Biochemist: The target is an anti-anti-sigma factor from Chitinivorax: MQIRTERSDRKMKLILAGYFTFDAYREFKNQYTPLLESGDFSELEIDLGQVEYLDSSALGMLLLLRERMDNKPVVLSNAQGTVKQVLEVANFHHLFTMR

The starting binder is an antibody Fv: VH: EVQLVQSGAEVKKPGASVKVSCKASGYNILLYSTYWVRQAPGQGLEWIGEIAALIGFTNFNEKFKSRATLTVDTSTSTAYLELSSLRSEDTAVYYCARDGLVDYWGQGTLVTVSS VL: DIQMTQSPSSLSASVGDRVTITCKASQNIYQVLAWFQQKPGKAPKGLIRSASKLVSGVPSRFSGSGSGTDFTLTISSLQPEDFATYYCQQSLYDPITFGQGTKVEIK

Backbone model:
Amino acid sequence: MQIRTERSDRKMKLILAGYFTFDAYREFKNQYTPLLESGDFSELEIDLGQVEYLDSSALGMLLLLRERMDNKPVVLSNAQGTVKQVLEVANFHHLFTMR
Amino acid sequence: EVQLVQSGAEVKKPGASVKVSCKASGYNILLYSTYWVRQAPGQGLEWIGEIAALIGFTNFNEKFKSRATLTVDTSTSTAYLELSSLRSEDTAVYYCARDGLVDYWGQGTLVTVSS
Amino acid sequence: DIQMTQSPSSLSASVGDRVTITCKASQNIYQVLAWFQQKPGKAPKGLIRSASKLVSGVPSRFSGSGSGTDFTLTISSLQPEDFATYYCQQSLYDPITFGQGTKVEIK
């Protein structure tokens, strides 16, 4: 899985591409940890538009990230096809802002 | 309130194994990583590994990877460190801690390895 | 492995002194650095997270600064209860590593 970081003002964005699965956990945590530790942001967006597949481990990783956000919003954006359906079945629209 | 309560001191012979428990209360143990750290007498702190039980992820300092096992029993909210093939150099206080909040450490478990 | 090097390894100071402890990472760790205080026979206690964020309940005389590779813990007015060993820790890259510690003694 590939990860790009973008910053716009106080909003941080991680752009994920490829397979969001168990093997991606360390890289995903390493990419978001500096953003969380920066201390001067209002939300974190996870752009799923280029994610081809995600599994139950990816759902768990997003839940772990949410616990680290200290009540700041986590946005899941641009989910497509089966990725979007998996997130909806898991009721993630109750836990995350989805657009 | 968040608490981490560890099992009591242990005395072991070289070649034995030890299993240290860390009972978490005040939070859901699945939603946080549990870290394990040790401190030999008069020495600094050394990270052993971590477990994120929700996703079945374990990660180890390479130094311990062949001898250490991390588990979580969610029904008892308890994390475990098992260290095998003990040597005298493994004599240390073993700590568990919660990831994400630096305030939450167990009280420590002294493991003494002597012949 | 990321080496965390603290300076000094020990120091002696009087009550009321300003004390500075430095920590250098062998590579960029951004702000992913914590400071801990440890008194003899006790578990470490967190003081600073994210390089500069004071942990709840920690006295305001403690402060942290830095990013990248160079970090500083400052005690603005040393108190008798500040006799302890202080450790920095990086937690960005595996293995998580600690500085060797700085022992602060009150004169």
């Amino acid at each position: 899985m590939q990860i790009r970081t973008e910053r716009s003002d106080r909003k941080m964005k991680l752009i994920l591409a490829g397979y969001f699965t168990f093997d991606a956990y360390r890289e995903f945590k390493n990419q978001y940890t500096p953003l969380l530790e920066s201390g001067d942001f209002s939300e974190l967006e996870i752009d799923l538009g280029q994610v081809e597949y995600l599994d139950s481990s990816a759902l768990g990783m997003l839940l772990l990230l949410r616990e680290r956000m200290d009540n700041k919003p986590v946005v899941l954006s641009n989910a497509q096809g089966t990725v979007k359906q998996v997130l909806e079945v898991a009721n993630f629209h109750h836990l995350f802002t989805m657009r | 309130e968040v608490q981490l309560v560890q099992s009591g001191a242990e005395v072991k012979k070289p070649g034995a194994s030890v299993k240290v428990s860390c009972k978490a209360s005040g939070y859901n143990i699945l939603l946080y990583s549990t870290y394990w750290v040790r401190q030999a007498p008069g020495q600094g702190l050394e990270w052993i590994g971590e477990i994120a039980a929700l996703i079945g992820f374990t990660n180890f300092n390479e130094k311990f990877k062949s001898r250490a096992t991390l588990t979580v029993d969610t029904s008892t909210s308890t994390a475990y460190l098992e260290l095998s093939s003990l040597r005298s150099e493994d004599t240390a206080v073993y700590y568990c801690a919660r990831d994400g909040l630096v305030d939450y450490w167990g009280q420590g478990t002294l493991v003494t390895v002597s012949s | 492995d990321i080496q965390m090097t603290q300076s000094p390894s020990s120091l002696s100071a009087s009550v009321g002194d300003r004390v500075t402890i430095t920590c250098k990472a062998s590579q960029n760790i951004y702000q992913v650095l914590a400071w801990f205080q440890q008194k003899p026979g006790k578990a470490p206690k967190g003081l600073i997270r994210s390089a500069s964020k004071l942990v709840s309940g920690v006295p305001s005389r403690f402060s942290g600064s830095g990013s990248g590779t160079d970090f500083t813990l400052t005690i603005s007015s040393l108190q008798p209860e500040d006799f302890a060993t202080y450790y920095c820790q990086q937690s960005l890259y595996d293995p998580i590593t600690f500085g060797q510690g700085t022992k602060v003694e009150i004169k």

How does it sit?

Structural biologist: All structures and binding effects here are computed, not measured. Binder residues carry HC or LC, for heavy or light chain, and are numbered sequentially along each; unprefixed residues are the target's.

The Fv covers a helical face. In CDR-H2, HC Leu54, HC Ile55 and HC Phe57 lie on a largely hydrophobic patch including Phe22, Tyr25, Gly60 and Leu64. HC Glu50, HC Asp99 and LC Asp94 form salt bridges with a basic group comprising Arg26, Lys29 and Arg68. The light chain also rests on Thr33, Pro34 and Glu37.

Biochemist: What happens in the first round, with HC p.Gly100Asp and LC p.Asp94Glu?

Structural biologist: HC Gly100 in CDR-H3 grazes Arg68, and LC Asp94 in CDR-L3 pairs with Arg26. Together the replacements are predicted to destabilize the complex. No reliable pose emerges to explain why, and the start remains the working design.

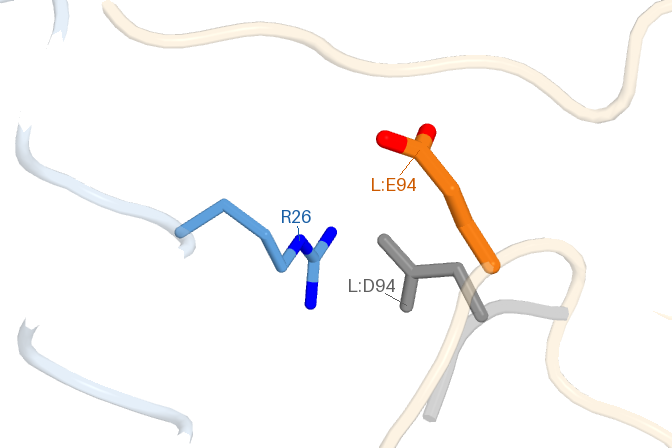
LC p.Asp94Glu beside Arg26, with the old side chain gray, the new one orange and the target blue. Dashes in these pictures mark polar contacts in a single prediction; a bond that most other predictions lack is treated as absent in the text.

Biochemist: And HC p.Phe57Leu?

Structural biologist: The phenylalanine lies against Phe22, Tyr25 and Arg26. Its replacement is predicted to be neutral and is not kept. Leucine retains Phe22 and Tyr25, while a shifted pose gains hydrogen bonds to Arg26 and Lys29 but loses some CDR-H2 packing. These changes may cancel out.

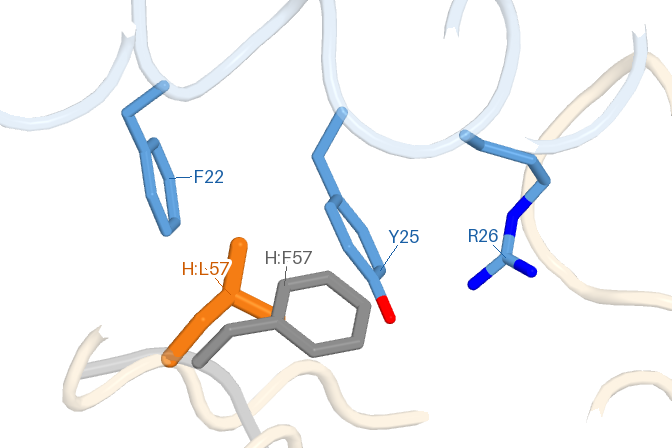
HC p.Phe57Leu with Phe22, Tyr25 and Arg26.

Biochemist: What about HC p.Asp99Tyr with LC p.Gln31Asn?

Structural biologist: HC Asp99 in CDR-H3 bridges Lys29 and Arg68; LC Gln31 in CDR-L1 contacts Glu37. The pair is predicted to be deleterious and is dropped. The pose is uncertain, but removing a negative charge between two basic residues is a plausible cost.

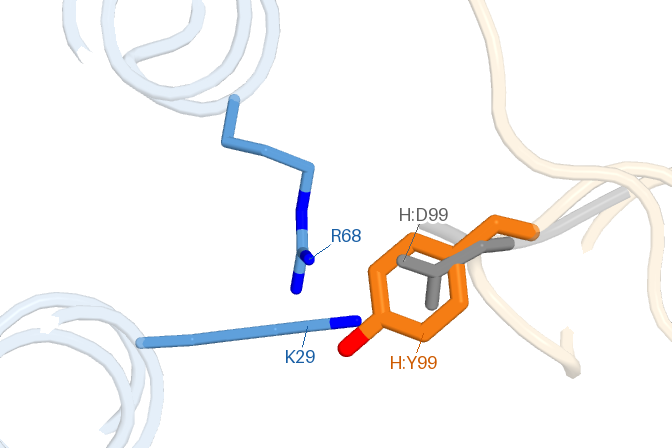
HC p.Asp99Tyr overlaid on the earlier pose, near Lys29 and Arg68.

Biochemist: How do HC p.Leu31Phe and HC p.Tyr32Phe fare?

Structural biologist: In CDR-H1, the leucine rests on Glu67 and the tyrosine brushes Leu64 and Glu67. The prediction is a less stable complex, so neither stays. Without a dependable pose, the cause is unclear.

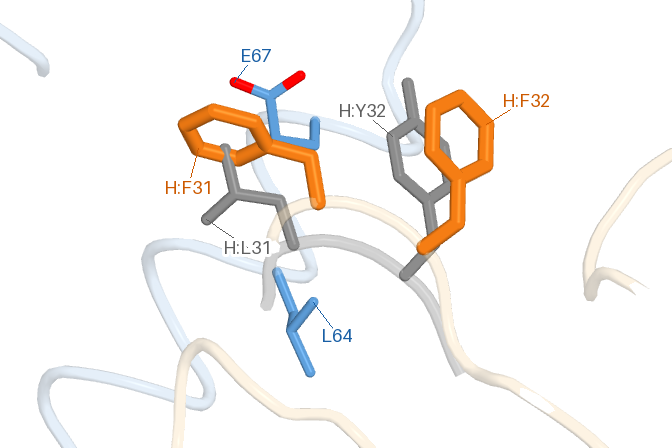
HC p.Leu31Phe and HC p.Tyr32Phe with Leu64 and Glu67.

Biochemist: And HC p.Ile55Thr with LC p.Asp94Glu?

Structural biologist: The isoleucine nestles among Tyr25, Ser57, Gly60 and Leu64, while the aspartate pairs with Arg26. This round is predicted to be deleterious, leaving the working design unchanged. Neither new residue can be placed reliably. Smaller, more polar threonine may suit the patch poorly, though the light-chain replacement could also be responsible.

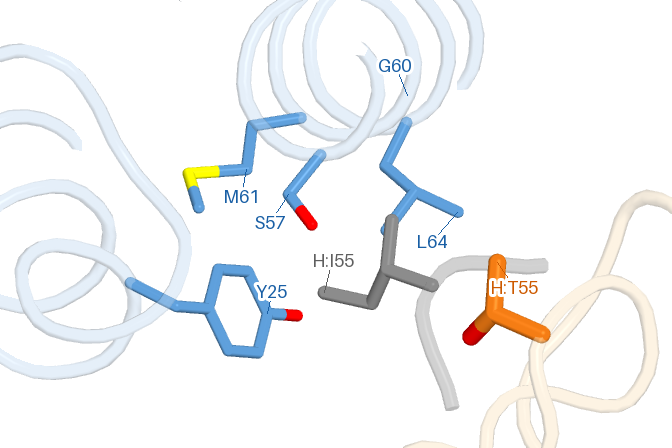
HC p.Ile55Thr overlaid on the earlier pose, among Tyr25, Ser57, Gly60, Met61 and Leu64.

Biochemist: What do HC p.Tyr32Arg and HC p.Phe57Tyr do?

Structural biologist: HC Tyr32 only skims Leu64 and Glu67, and HC Phe57 meets Phe22, Tyr25 and Arg26. The combination is predicted to stabilize the complex greatly and becomes the working design. HC Arg32 lies against Glu67, though near the like-charged Arg68, and HC Tyr57 keeps Phe22 and Tyr25. A positive charge beside Glu67 may help, but neither replacement can be credited alone.

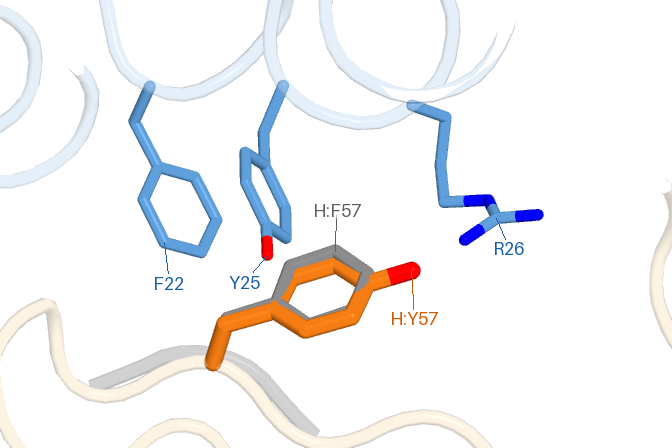
HC p.Phe57Tyr with Phe22, Tyr25 and Arg26.

Biochemist: What of HC p.Ile55Asn with LC p.Gln31Glu?

Structural biologist: The isoleucine occupies the hydrophobic patch, while the glutamine now just reaches Glu37 and Ser38. These are predicted to be strongly deleterious together and are discarded. The pose is unreliable, but an amide on a nonpolar surface and an acid near Glu37 could both be costly.

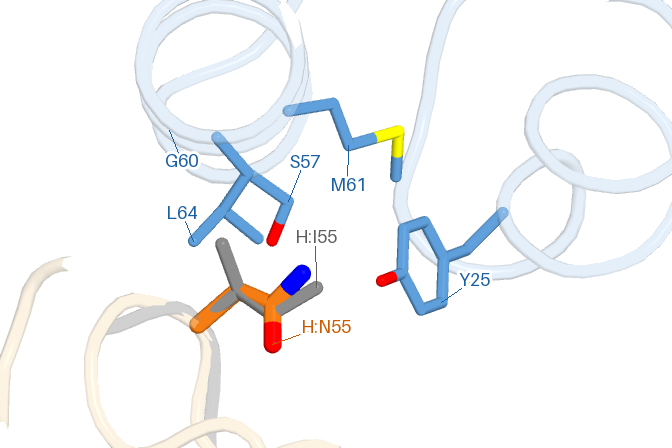
HC p.Ile55Asn overlaid on the earlier pose, among Tyr25, Ser57, Gly60, Met61 and Leu64.

Biochemist: And HC p.Tyr57Asp with LC p.Asp94Glu?

Structural biologist: HC Tyr57 covers Phe22 and Tyr25, and LC Asp94 bridges to Arg26. A large destabilization is predicted, so both stay as they were. HC Asp57 still meets the two rings and takes over the salt bridge, while LC Glu94 hardly reaches Arg26. A carboxylate is probably a poor partner for those aromatics, although the two effects are inseparable here.

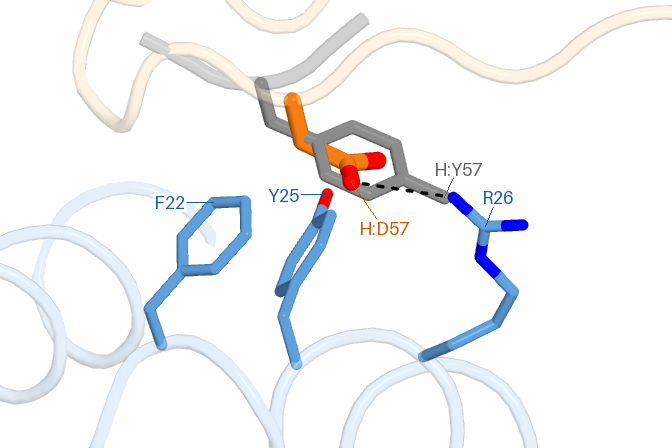
HC p.Tyr57Asp with Phe22, Tyr25 and Arg26.

Biochemist: How about LC p.Val32Trp and LC p.Ser50Arg?

Structural biologist: The CDR-L1 valine sits on Thr33 and Glu37, and the CDR-L2 serine hydrogen-bonds to Glu37. This pair is predicted to destabilize the complex markedly and is set aside. Tryptophan contacts Asn30 and Pro34, and arginine forms a salt bridge with Glu37, but LC Tyr30 loses Pro34 and LC Leu92 loses Thr33 and Pro34. The added bulk may push these neighbors away.

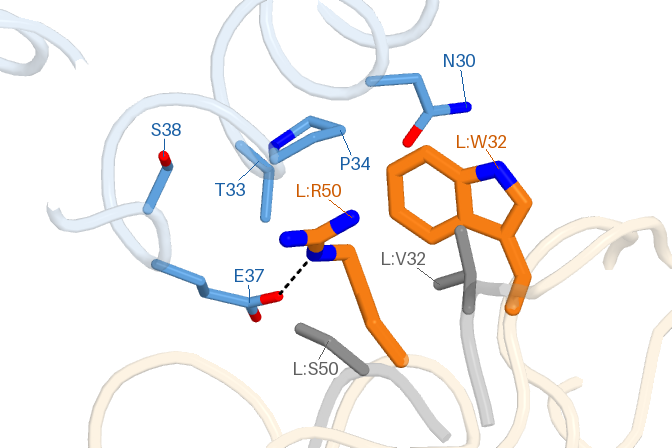
LC p.Val32Trp and LC p.Ser50Arg near Asn30, Thr33, Pro34 and Glu37, with the old binder overlaid on the new pose.

Biochemist: And HC p.Gly56Ser?

Structural biologist: This CDR-H2 glycine has only glancing contact with Phe22. Serine is predicted to be neutral and is not adopted. Its contact is just as faint, which probably explains the indifference.

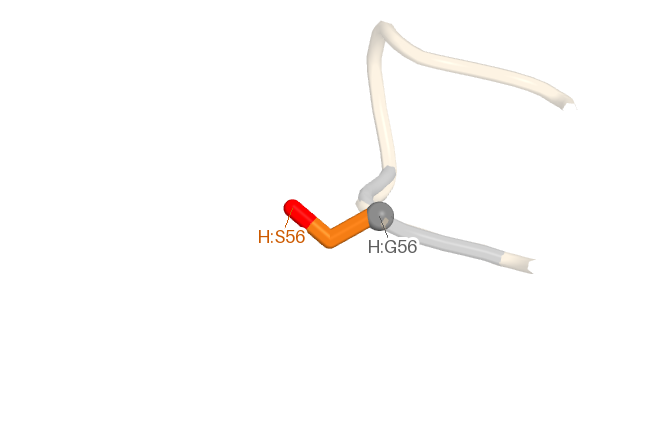
A close-up of HC p.Gly56Ser.

Biochemist: What does HC p.Ser33Asn do?

Structural biologist: The serine, in CDR-H1, scarcely reaches Tyr25 and Lys29. The replacement is predicted to be beneficial and joins the working design. Asparagine hydrogen-bonds to Tyr25, so its longer side chain likely spans a gap that serine cannot.

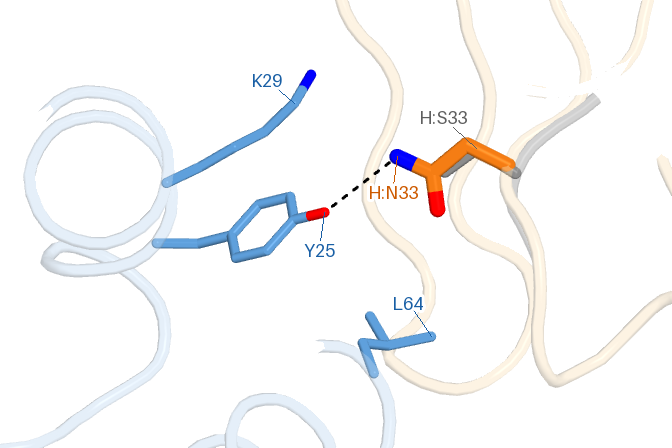
HC p.Ser33Asn with Tyr25, Lys29 and Leu64.

Biochemist: What about HC p.Ala52Phe with HC p.Tyr57Trp?

Structural biologist: Both existing CDR-H2 residues touch Tyr25, and the tyrosine also meets Phe22. The round is predicted to be strongly deleterious and is not carried forward. Tryptophan keeps both aromatic partners and phenylalanine adds Gly60 and Leu64, but HC Leu54 loses Leu63 and Leu64, and HC Tyr35 loses its hydrogen bond to Lys29. That suggests crowding.

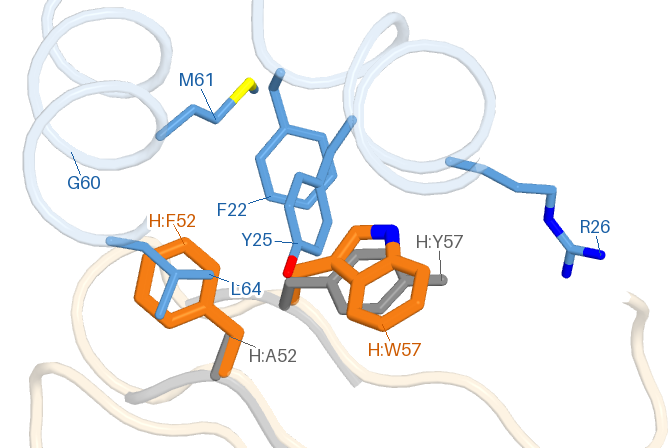
HC p.Ala52Phe and HC p.Tyr57Trp near Phe22, Tyr25, Gly60 and Leu64.

Biochemist: And HC p.Leu30Ala?

Structural biologist: This CDR-H1 leucine merely brushes Leu64. Predicted stability is essentially unchanged, and leucine stays. Alanine brushes the same residue, so the position seems peripheral.

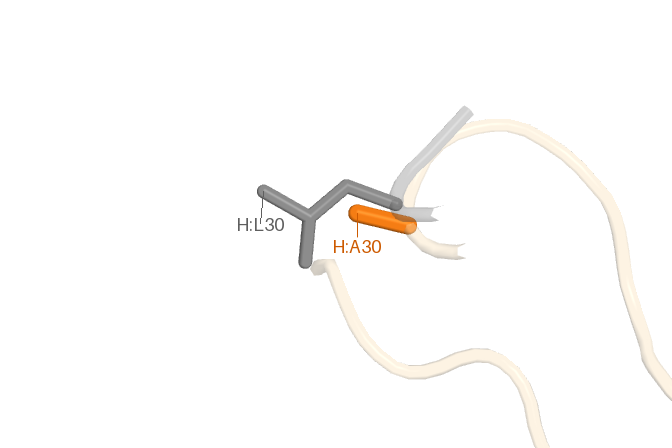
A close-up of HC p.Leu30Ala.

Biochemist: How does HC p.Ala52Ile fare?

Structural biologist: The alanine's methyl group rests on Tyr25. Isoleucine is predicted to destabilize the complex severely and is rejected. It gains Leu64, but the hydrogen bonds from HC Asn33 to Tyr25 and HC Tyr35 to Lys29 disappear. As with phenylalanine, extra volume here appears to disturb neighboring contacts.

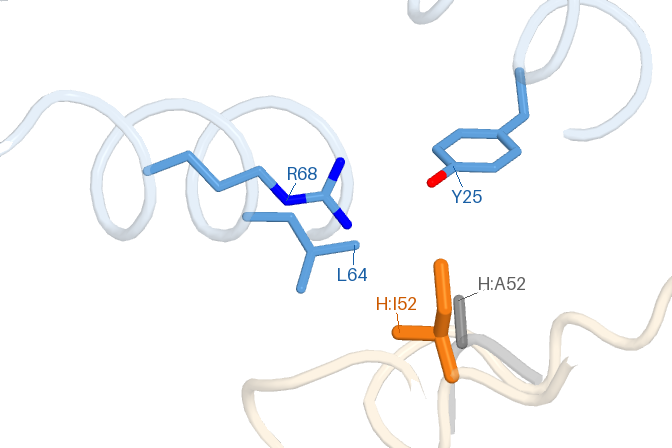
HC p.Ala52Ile with Tyr25, Leu64 and Arg68.

Biochemist: What of HC p.Leu31Met with HC p.Leu54Asn?

Structural biologist: HC Leu31 contacts Glu67, and HC Leu54 covers Gly60, Leu63 and Leu64. The prediction is deleterious, so both leucines remain. Methionine adds Leu63, and asparagine keeps Leu64 and hydrogen-bonds to the Gly60 backbone, but HC Ile55 loses Leu64. The new bond may not repay the lost hydrophobic packing.

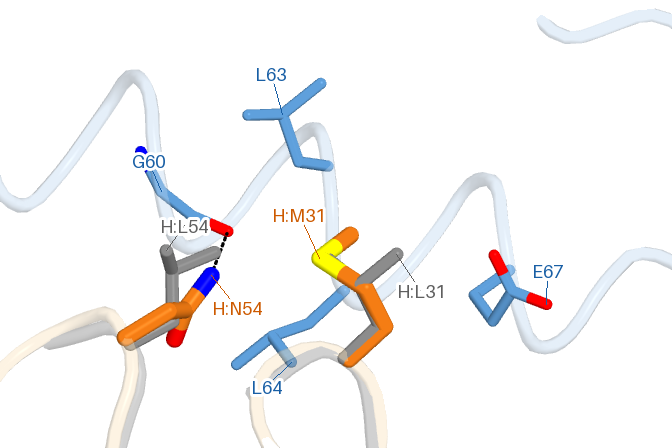
HC p.Leu31Met and HC p.Leu54Asn with Gly60, Leu63, Leu64 and Glu67.

Biochemist: And HC p.Asp99Glu with HC p.Val102Glu?

Structural biologist: In the working design's CDR-H3, HC Asp99 now only grazes Arg68, and HC Val102 has no consistent target contact. The pair is predicted to stabilize the complex and is kept. HC Glu99 forms salt bridges with Lys29 and Arg68, and HC Arg32 no longer sits close to Arg68, though HC Tyr35 loses its bond to Lys29. Glutamate's longer reach is a likely reason. HC Glu102 finds no steady partner, but an indirect contribution remains possible.

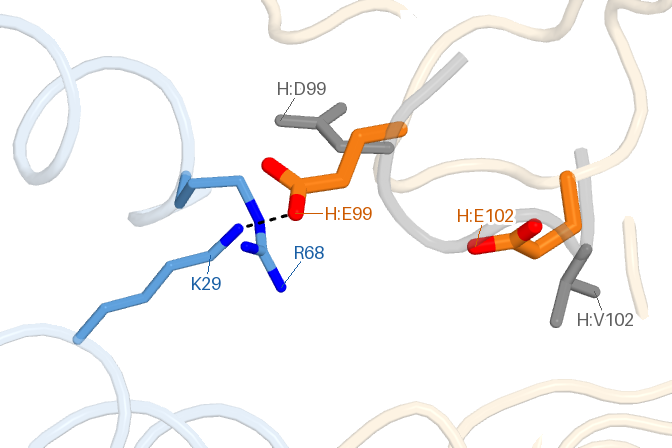
HC p.Asp99Glu and HC p.Val102Glu, with Lys29 and Arg68.

Biochemist: Which design comes out best overall?

Structural biologist: The one carrying HC p.Tyr32Arg, HC p.Ser33Asn, HC p.Phe57Tyr, HC p.Asp99Glu and HC p.Val102Glu. Its interface is confidently modelled, and its complex is predicted to be far more stable than the starting one: VH: EVQLVQSGAEVKKPGASVKVSCKASGYNILLRNTYWVRQAPGQGLEWIGEIAALIGYTNFNEKFKSRATLTVDTSTSTAYLELSSLRSEDTAVYYCAREGLEDYWGQGTLVTVSS VL: DIQMTQSPSSLSASVGDRVTITCKASQNIYQVLAWFQQKPGKAPKGLIRSASKLVSGVPSRFSGSGSGTDFTLTISSLQPEDFATYYCQQSLYDPITFGQGTKVEIK

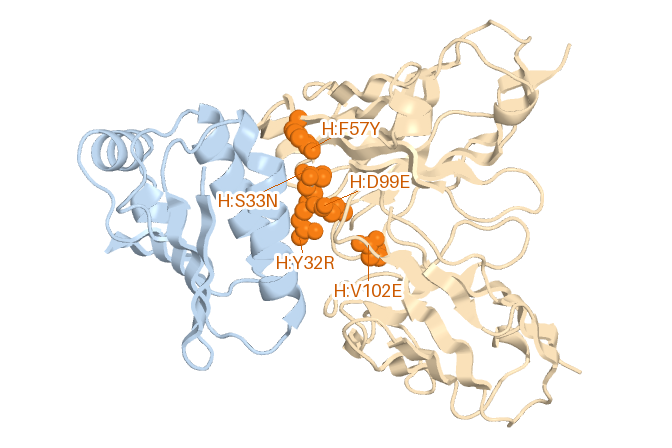
The whole final complex, with the target pale blue, the binder pale orange and side chains that differ from the start as orange spheres.

Biochemist: So what does this target want from a binder?

Structural biologist: The predictions favor hydrophobic side chains at HC 54 and HC 55 over Gly60 and Leu64, and tyrosine at HC 57 against Phe22 and Tyr25, although leucine matches phenylalanine there. The clearest single-replacement evidence supports a small residue at HC 52 and asparagine at HC 33, both facing Tyr25.

They also favor acids at HC 50, HC 99 and LC 94 opposite the target's basic residues, with glutamate at HC 99 and aspartate at LC 94. HC Leu31 and HC Arg32 suit the Glu67 edge, while compact LC Val32 and LC Ser50 fit beside Glu37, with LC Tyr30 and LC Leu92 on Pro34.

They argue against bulk at HC 52 or beside Glu37, polar residues at HC 54 or HC 55, and an acid at HC 57. Many of these preferences rest on paired replacements and are tentative, but a pattern recurs: a new contact is no predicted gain when it costs the neighbors their fit.